# Fitting a minibinder to a 2-hydroxyacid dehydrogenase domain

The target is a jawed-vertebrate protein containing a D-isomer specific 2-hydroxyacid dehydrogenase catalytic domain, and the sequence used here may be just one domain of it. The binding site spans helices, several beta strands and their connecting loops. The binder is a 64-residue miniprotein with three helices.

Target sequence: MNNQPHVLAYALHETEGIPERFAELIKKHFNIIYYEEFLKNEKELAEKIQFIFGWKHYPKIDEKLLKSLPHLKAIINYGVGVDHLDLPMINSFGVKVANTPHVVDNATAEMGMALMLASARNILEGKM

Starting binder: SLKEMFKSIYKQLIEKAKENGDIDEALSVFNLVAEVFQEEDDLDEEEEEELMEPFFDVLSELAS

Here is the predicted structure of the unmutated complex.
Amino acid sequence: MNNQPHVLAYALHETEGIPERFAELIKKHFNIIYYEEFLKNEKELAEKIQFIFGWKHYPKIDEKLLKSLPHLKAIINYGVGVDHLDLPMINSFGVKVANTPHVVDNATAEMGMALMLASARNILEGKM
Amino acid sequence: SLKEMFKSIYKQLIEKAKENGDIDEALSVFNLVAEVFQEEDDLDEEEEEELMEPFFDVLSELAS
Repeated sequence: MNNQPHVLAYALHETEGIPERFAELIKKHFNIIYYEEFLKNEKELAEKIQFIFGWKHYPKIDEKLLKSLPHLKAIINYGVGVDHLDLPMINSFGVKVANTPHVVDNATAEMGMALMLASARNILEGKM
Repeated sequence: SLKEMFKSIYKQLIEKAKENGDIDEALSVFNLVAEVFQEEDDLDEEEEEELMEPFFDVLSELAS
């Protein structure tokens, strides 16, 4: 193990957790702590966790969990949209949310494309 | 192709966020790219990994 940051995930499971192919990708960059392991040694592991990899609705992101993770920087949301996440509450802890490709609709995709082109061309210097 | 052009732009923008040391910029760039490629079954597993790998690299670097 090197200086890789720690990520909390719910479970290794093809349909109700992180699929193996994503777990292998995550392990290249992070040390994964699964939720059962976290509960067994919460105090020690809480000090290490900097990210949550959210798979569908798990783990549940509530105020109790966020208070327990003083170094949490971001939640990586995968599998569903963000409607199940209380974004104002999450942001109040200084925690950011990243959405994976499976979670946006067509109208959002059109807006994202326009913004990406604008950013790449630097068309609106300092107005972005 | 248009998809390949957006992948190239994404890689440039995510690398810029890494150079700036700005995790919020990296998150914003990733969210925009996710929106661009989010159509039903638009990405296969290899393409998902191609987008996820640079993002994970930047997050882990900036968190270290």

Every structure and binding effect described here is a computed prediction, and nothing has been measured. Each mutant is built from the best design so far and compared with it. Swaps always refer to the binder.

## 1. Glu35His, Gln38Leu and Ser60Phe

With Glu35His, Gln38Leu and Ser60Phe, the modelled interface deteriorates. Gln38, in a binder loop, lies against the target's Pro101, His102 and Val104 and hydrogen-bonds to the His102 backbone. A leucine side chain cannot make that bond and finds no lasting partner. The binder's His35 trades target Thr108 for His102, its Phe60 loses target Phe30, and the whole pose shifts, so no single swap can be blamed.

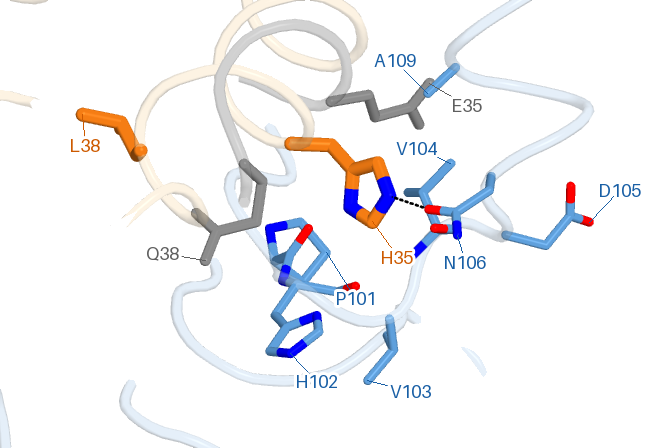
Glu35His and Gln38Leu near target Pro101, His102 and Val104, with the old binder laid onto the new pose, old side chains gray, new ones orange and target residues blue. These views use one predicted model apiece and draw its polar contacts as dashes; the text goes by what most predictions agree on, which may be fewer bonds.

## 2. Glu49Asp

Glu49Asp leaves the modelled interface about the same. On binder helix 3, the shorter acid gives up contact with target Leu25 and forms a salt bridge with target Arg21. Contacts with the target's Met113 and Leu117 slip elsewhere, so gains and losses may cancel. The swap is not kept.

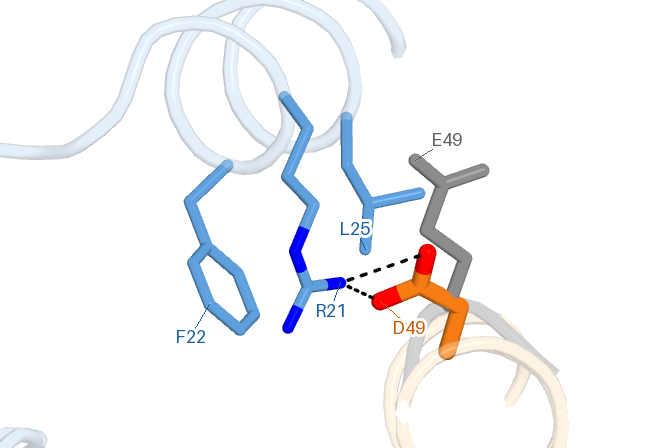
Glu49Asp beside target Arg21, Phe22 and Leu25.

## 3. Gln38Ser, Phe56Val and Ala63Asn

This mutant combines Gln38Ser, Phe56Val and Ala63Asn, and the modelled interface deteriorates sharply. No reliable pose emerges, leaving only the old contacts as clues. Phe56, on binder helix 3, normally nestles among the target's Leu25, Ile26, His29, Phe30 and Phe53, a pocket valine is probably too small to fill. The other swaps may disturb contacts around target His102 and Phe51.

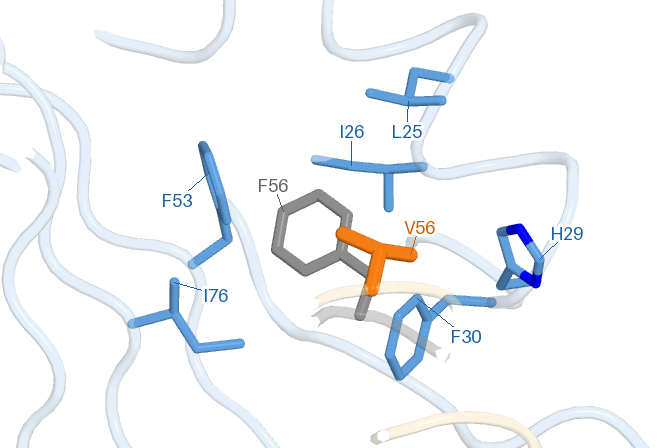
Phe56Val with target Leu25, Ile26, His29, Phe30 and Phe53.

## 4. Glu45Trp, Glu48Asp and Leu59Gln

Glu45Trp, Glu48Asp and Leu59Gln together make the modelled interface deteriorate severely, and the binder cannot be placed with confidence. Both original glutamates form salt bridges with target Arg21, while binder Leu59 rests on the target's Phe30, Phe51 and Ile76. Putting a polar amide on that oily patch is a plausible cost, though the effects are not separated.

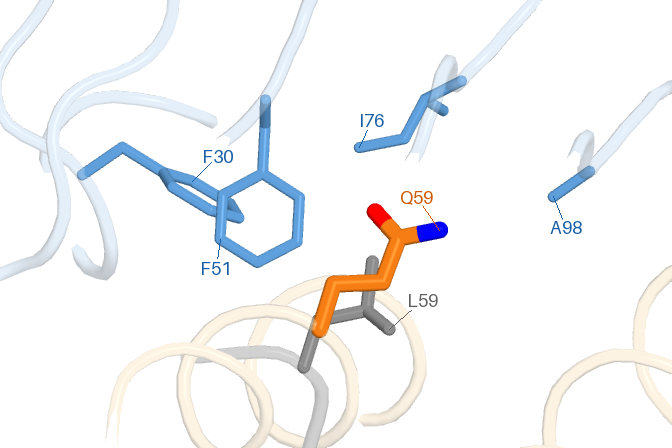
Leu59Gln with target Phe30, Phe51 and Ile76.

## 5. Glu35Lys

After Glu35Lys, the modelled interface is essentially unchanged, and the glutamate stays. On binder helix 2 it touches the target's Val104 and Thr108, whereas lysine settles against nothing. Since even a charge reversal is tolerated, the acid here probably contributes little.

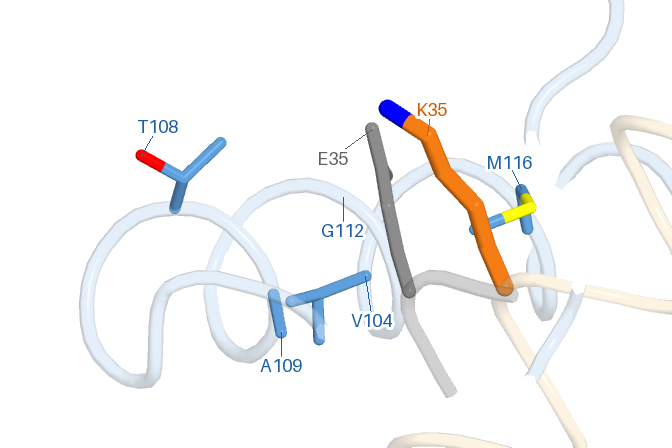
Glu35Lys near target Val104 and Thr108.

## 6. Glu35Val

With Glu35Val, the modelled interface holds level. The small branched side chain meets the target's Ala109 and Gly112 in place of Val104 and Thr108, while binder Val33 loses target Met116. This looks like an even exchange of modest contacts, and it is not carried forward.

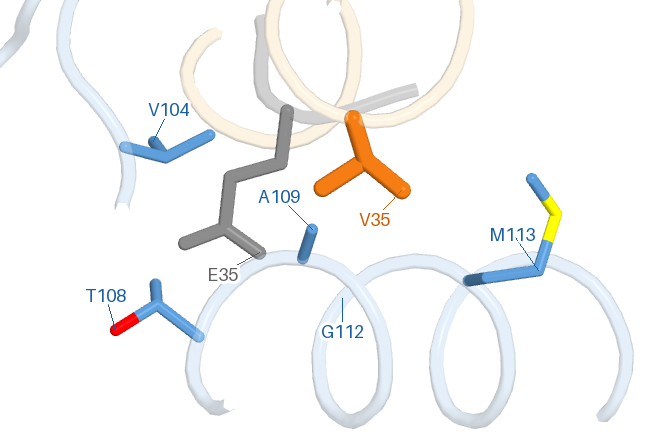
Glu35Val beside target Thr108, Ala109 and Gly112.

## 7. Glu45Gln, Leu51Trp and Met52Arg

Under Glu45Gln, Leu51Trp and Met52Arg, the modelled interface deteriorates greatly, with no dependable pose. Binder Met52 normally lies against the target's Phe22 and Leu25, nonpolar neighbours that would be expected to suit arginine poorly. The mutant also removes a salt bridge to target Arg21 and adds bulk where binder Leu51 only grazes target Pro101. Any of these could contribute.

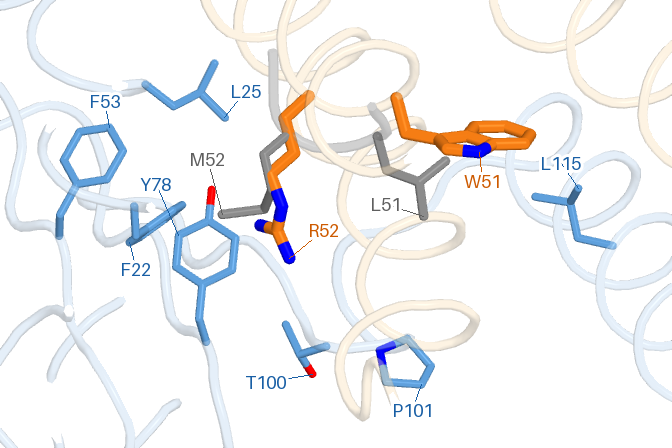
Met52Arg and Leu51Trp with target Phe22, Leu25, Tyr78 and Pro101.

## 8. Leu27Lys, Ala34Ser and Phe56His

Combining Leu27Lys, Ala34Ser and Phe56His causes a steep deterioration of the modelled interface and leaves the pose uncertain. On binder helix 2, Leu27 ordinarily covers the target's Ala74, Lys96 and Ala98, and Ala34 meets target Thr100 and Pro101. Every swap here makes a nonpolar contact residue more polar, which probably raises the cost of burying it away from water.

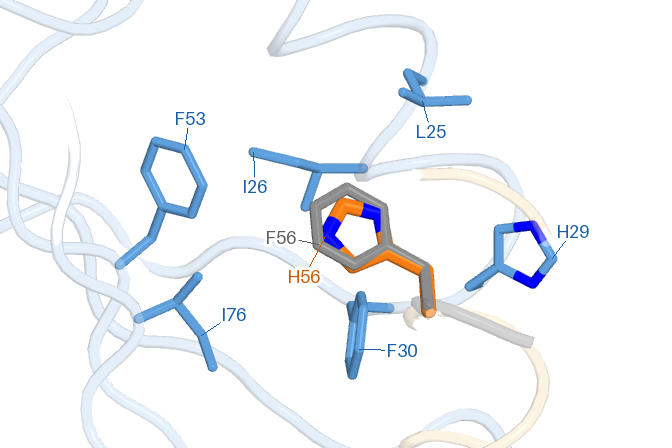
Phe56His among target Leu25, His29, Phe30 and Phe53, with the mutant laid onto the earlier design's pose.

## 9. Phe56Gln

Phe56Gln is tried alone, and the modelled interface deteriorates drastically. This one swap is enough to leave the binder without a trustworthy pose. Glutamine offers a polar tip where a broad ring spanned the target's pocket from Leu25 to Phe53. That suggests Phe56 is an anchor, and its loss could also account for mutants 3 and 8.

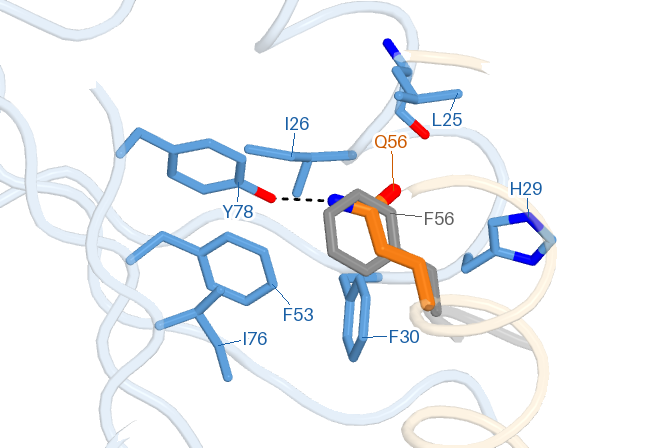
Phe56Gln with target Leu25, Ile26, Phe30 and Phe53.

## 10. Phe30Trp, Glu53Asp and Asp57Ser

With Phe30Trp, Glu53Asp and Asp57Ser, the modelled interface improves. Binder Asp53 keeps the glutamate's hydrogen bond to target His29 and adds a salt bridge to target Lys28 and contact with Leu25. Binder Ser57 only brushes that histidine, where the aspartate leaned on it. On binder helix 2, Trp30 exchanges contact with target Thr100 for light touches on Tyr78, Ala98 and Asn99.

Nearby, the binder's Glu48 gains a hydrogen bond to target Tyr78, and its Glu49 a salt bridge to target Arg21. Better polar pairing may explain the gain, but the credit cannot be divided. All three swaps enter the best design so far.

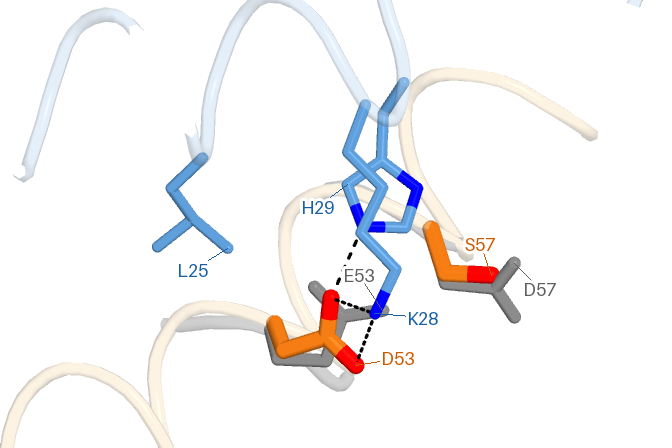
Glu53Asp and Asp57Ser beside target Leu25, Lys28 and His29.

## 11. Glu39Arg

Glu39Arg makes no real difference to the modelled interface and is set aside. The glutamate in this binder loop has no consistent target partner, and arginine merely skims target Asn106. The side chain seems too peripheral for its charge to matter.

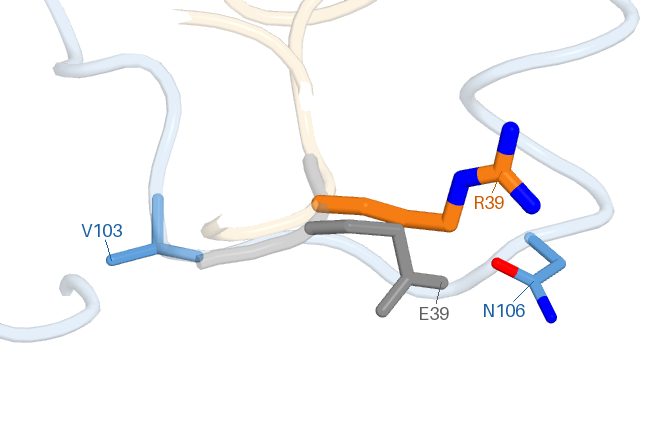
Glu39Arg near target Val103 and Asn106.

## 12. Leu59Ala

On swapping in Leu59Ala, the modelled interface deteriorates heavily. Leucine reaches from binder helix 3 to the target's Phe30, Phe51 and Ile76, whereas alanine scarcely reaches the rings and misses the isoleucine. Both side chains are nonpolar, so the likely problem is unfilled space. Together with mutant 4, this suggests the position needs bulk as well as hydrophobicity.

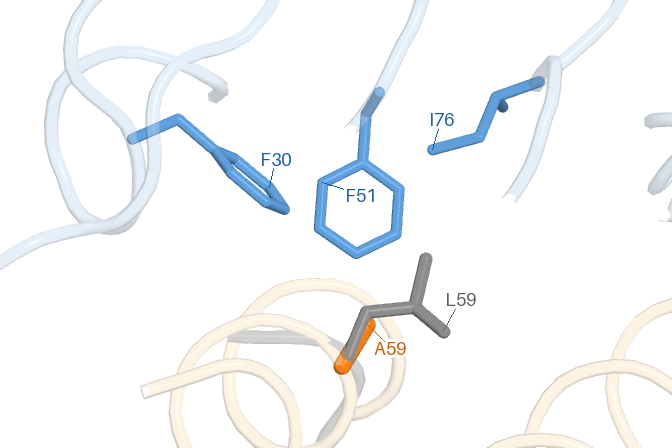
Leu59Ala with target Phe30, Phe51 and Ile76.

## 13. Glu45Trp

The Glu45Trp mutant has a modelled interface on a par with the best design so far, and is not adopted. Tryptophan loses the salt bridge to target Arg21 but lies against both that arginine and Phe22, perhaps making up the difference. Although the background has changed, this tolerance points toward the other swaps as the trouble in mutant 4.

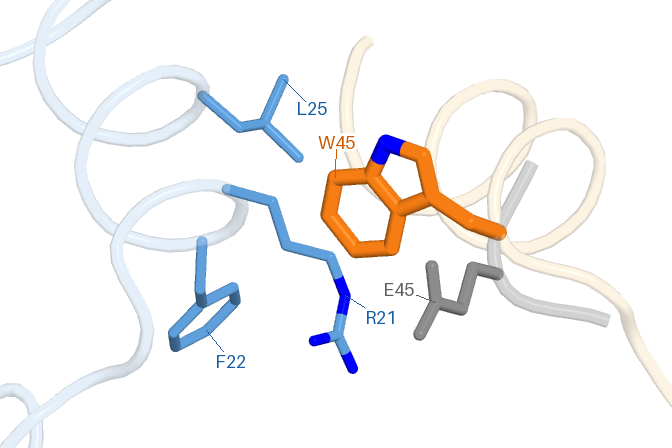
Glu45Trp beside target Arg21, Phe22 and Leu25.

## 14. Asp24Gln, Asn31Gln and Glu49Gln

Asp24Gln, Asn31Gln and Glu49Gln come together, and the modelled interface deteriorates. Binder Gln31 preserves the hydrogen bond to the backbone of target Asn99. The binder's Gln24 and Gln49 still touch the target but lose their salt bridges to its Lys96 and Arg21, respectively. Lost charge pairing is a reasonable explanation, though the extra length at position 31 could also matter.

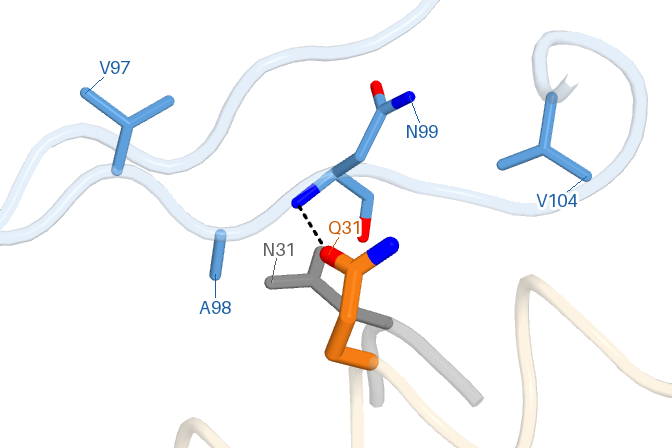
Asn31Gln near target Val97, Ala98 and Asn99.

## 15. Phe56Met, Ser60Tyr and Ser64Trp

With Phe56Met, Ser60Tyr and Ser64Trp, the modelled interface deteriorates sharply, and no credible pose remains. Binder Ser60 normally tucks against the target's Pro5, His29 and Phe30, hydrogen-bonding to the His29 backbone, while the binder's terminal Ser64 bonds to the backbone of target Asn3. Large rings may crowd this end of the site just as the Phe56 ring is removed.

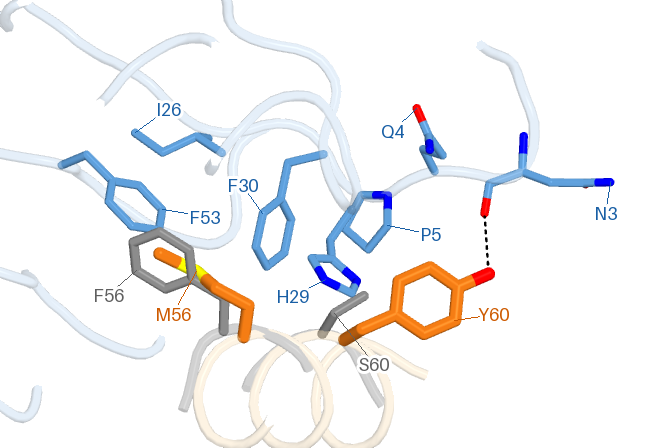
Phe56Met and Ser60Tyr with target Pro5, His29, Phe30 and Phe53.

## 16. Glu35Leu, Gln38Ala and Phe56Met

Glu35Leu, Gln38Ala and Phe56Met cause the modelled interface to deteriorate. Binder Met56 retains the target's His29, Phe30 and Phe53 but loses Leu25, Ile26 and Ile76, so it appears to fill only part of the pocket. The binder's Leu35 moves from target Thr108 to Ala109, and its Ala38 makes only faint contacts. A pose survives with methionine here, hinting that the serine swaps add to the damage in mutant 15.

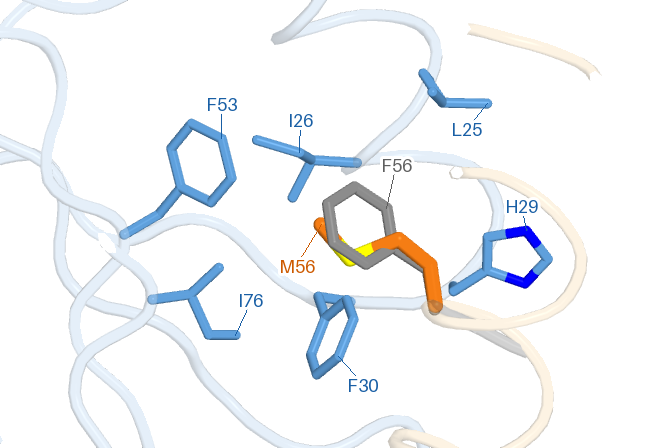
Phe56Met among target Leu25, Ile26, His29, Phe30, Phe53 and Ile76.

## 17. Leu27Asn, Glu39Ala and Glu48Asp

In the mutant carrying Leu27Asn, Glu39Ala and Glu48Asp, the modelled interface deteriorates severely. Binder Asn27 hydrogen-bonds to the backbone of target Val97 and touches Ala98, but abandons the leucine's contacts with Ala74 and Lys96. Binder Asp48 still hydrogen-bonds to target Tyr78 without resting against it, and binder Ala39 just grazes target Ala109. The new hydrogen bond apparently cannot repay the lost packing.

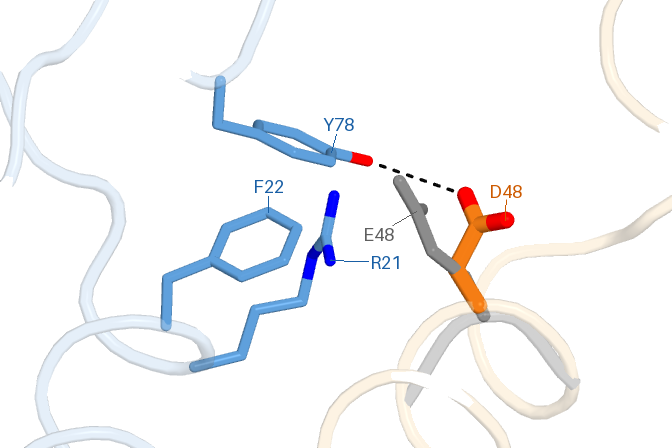
Glu48Asp near target Arg21, Phe22 and Tyr78.

## 18. Phe6Tyr, Glu45Tyr and Ser60Glu

When Phe6Tyr, Glu45Tyr and Ser60Glu are introduced, the modelled interface deteriorates. On binder helix 1, Tyr6 keeps target Met113 and trades Leu117 for Met116. Binder Tyr45 touches target Arg21 without a salt bridge. Binder Glu60 hydrogen-bonds to the target's Gln4 and His29 but loses Phe30 and the bond to the His29 backbone. These mixed changes do not single out a cause.

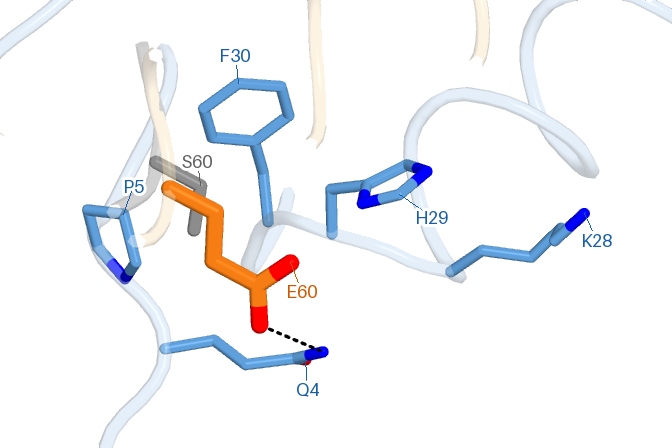
Ser60Glu with target Gln4, Pro5, His29 and Phe30.

## 19. Met52Leu

Met52Leu improves the modelled interface and is kept. On binder helix 3, leucine holds the target's Phe22 and Leu25 and meets Tyr78 in place of Phe53. Its branched, less flexible side chain may fit this nonpolar patch more snugly. Farther away, binder Gln38 gains a backbone-to-backbone hydrogen bond with target Val103, and the binder's Lys16 and Leu32 reach target Ile123 and Met116, respectively.

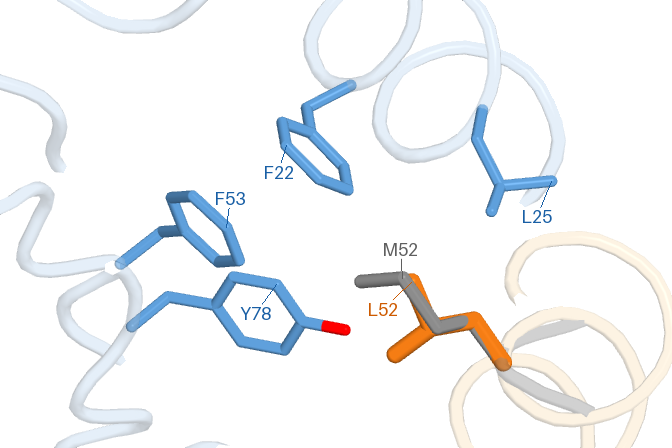
Met52Leu among target Phe22, Leu25, Phe53 and Tyr78.

## What this target wants from a binder

The best design overall is mutant 19, which carries Phe30Trp, Met52Leu, Glu53Asp and Asp57Ser. Its modelled interface is greatly improved over the start and is predicted with confidence.

Final binder: SLKEMFKSIYKQLIEKAKENGDIDEALSVWNLVAEVFQEEDDLDEEEEEELLDPFFSVLSELAS

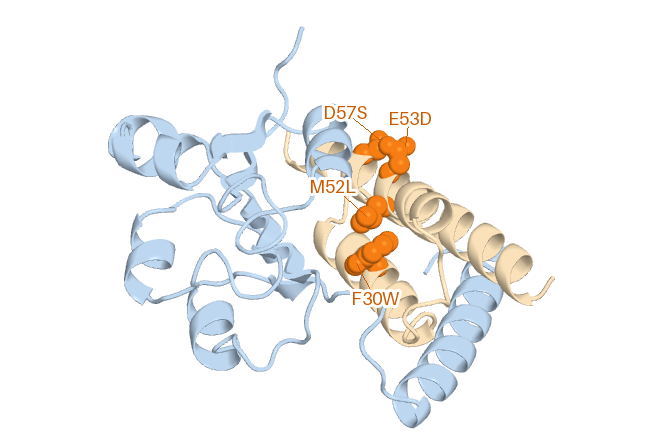
The whole final complex, with the target pale blue, the binder pale orange and side chains that differ from the start as orange spheres.

The predictions favor a well-filled hydrophobic face on binder helix 3. That means phenylalanine at 56 for the pocket around target Ile26, Phe30 and Phe53, leucine at 59 against target Phe51 and Ile76, and leucine at 52 against target Phe22 and Leu25. Single swaps support each choice. Binder Leu27 seems to play a similar role on the target's strands, though that evidence comes only from combined swaps.

Around this core, the predictions favor acids facing the target's basic residues: binder Asp24 with target Lys96, binder Asp53 with target Lys28, and the binder's Glu48 and Glu49 near target Arg21. They also lean toward keeping the binder's Gln38 along the target loop and its small Ser60 beside target His29, although none of these preferences is isolated. Binder positions 35, 39 and 45 tolerate the single swaps tried, as does 49 when it stays acidic.

The changes to avoid, on these predictions, are shrinking the hydrophobic anchors or making them polar, and probably also crowding position 60 or neutralizing several salt-bridging acids at once.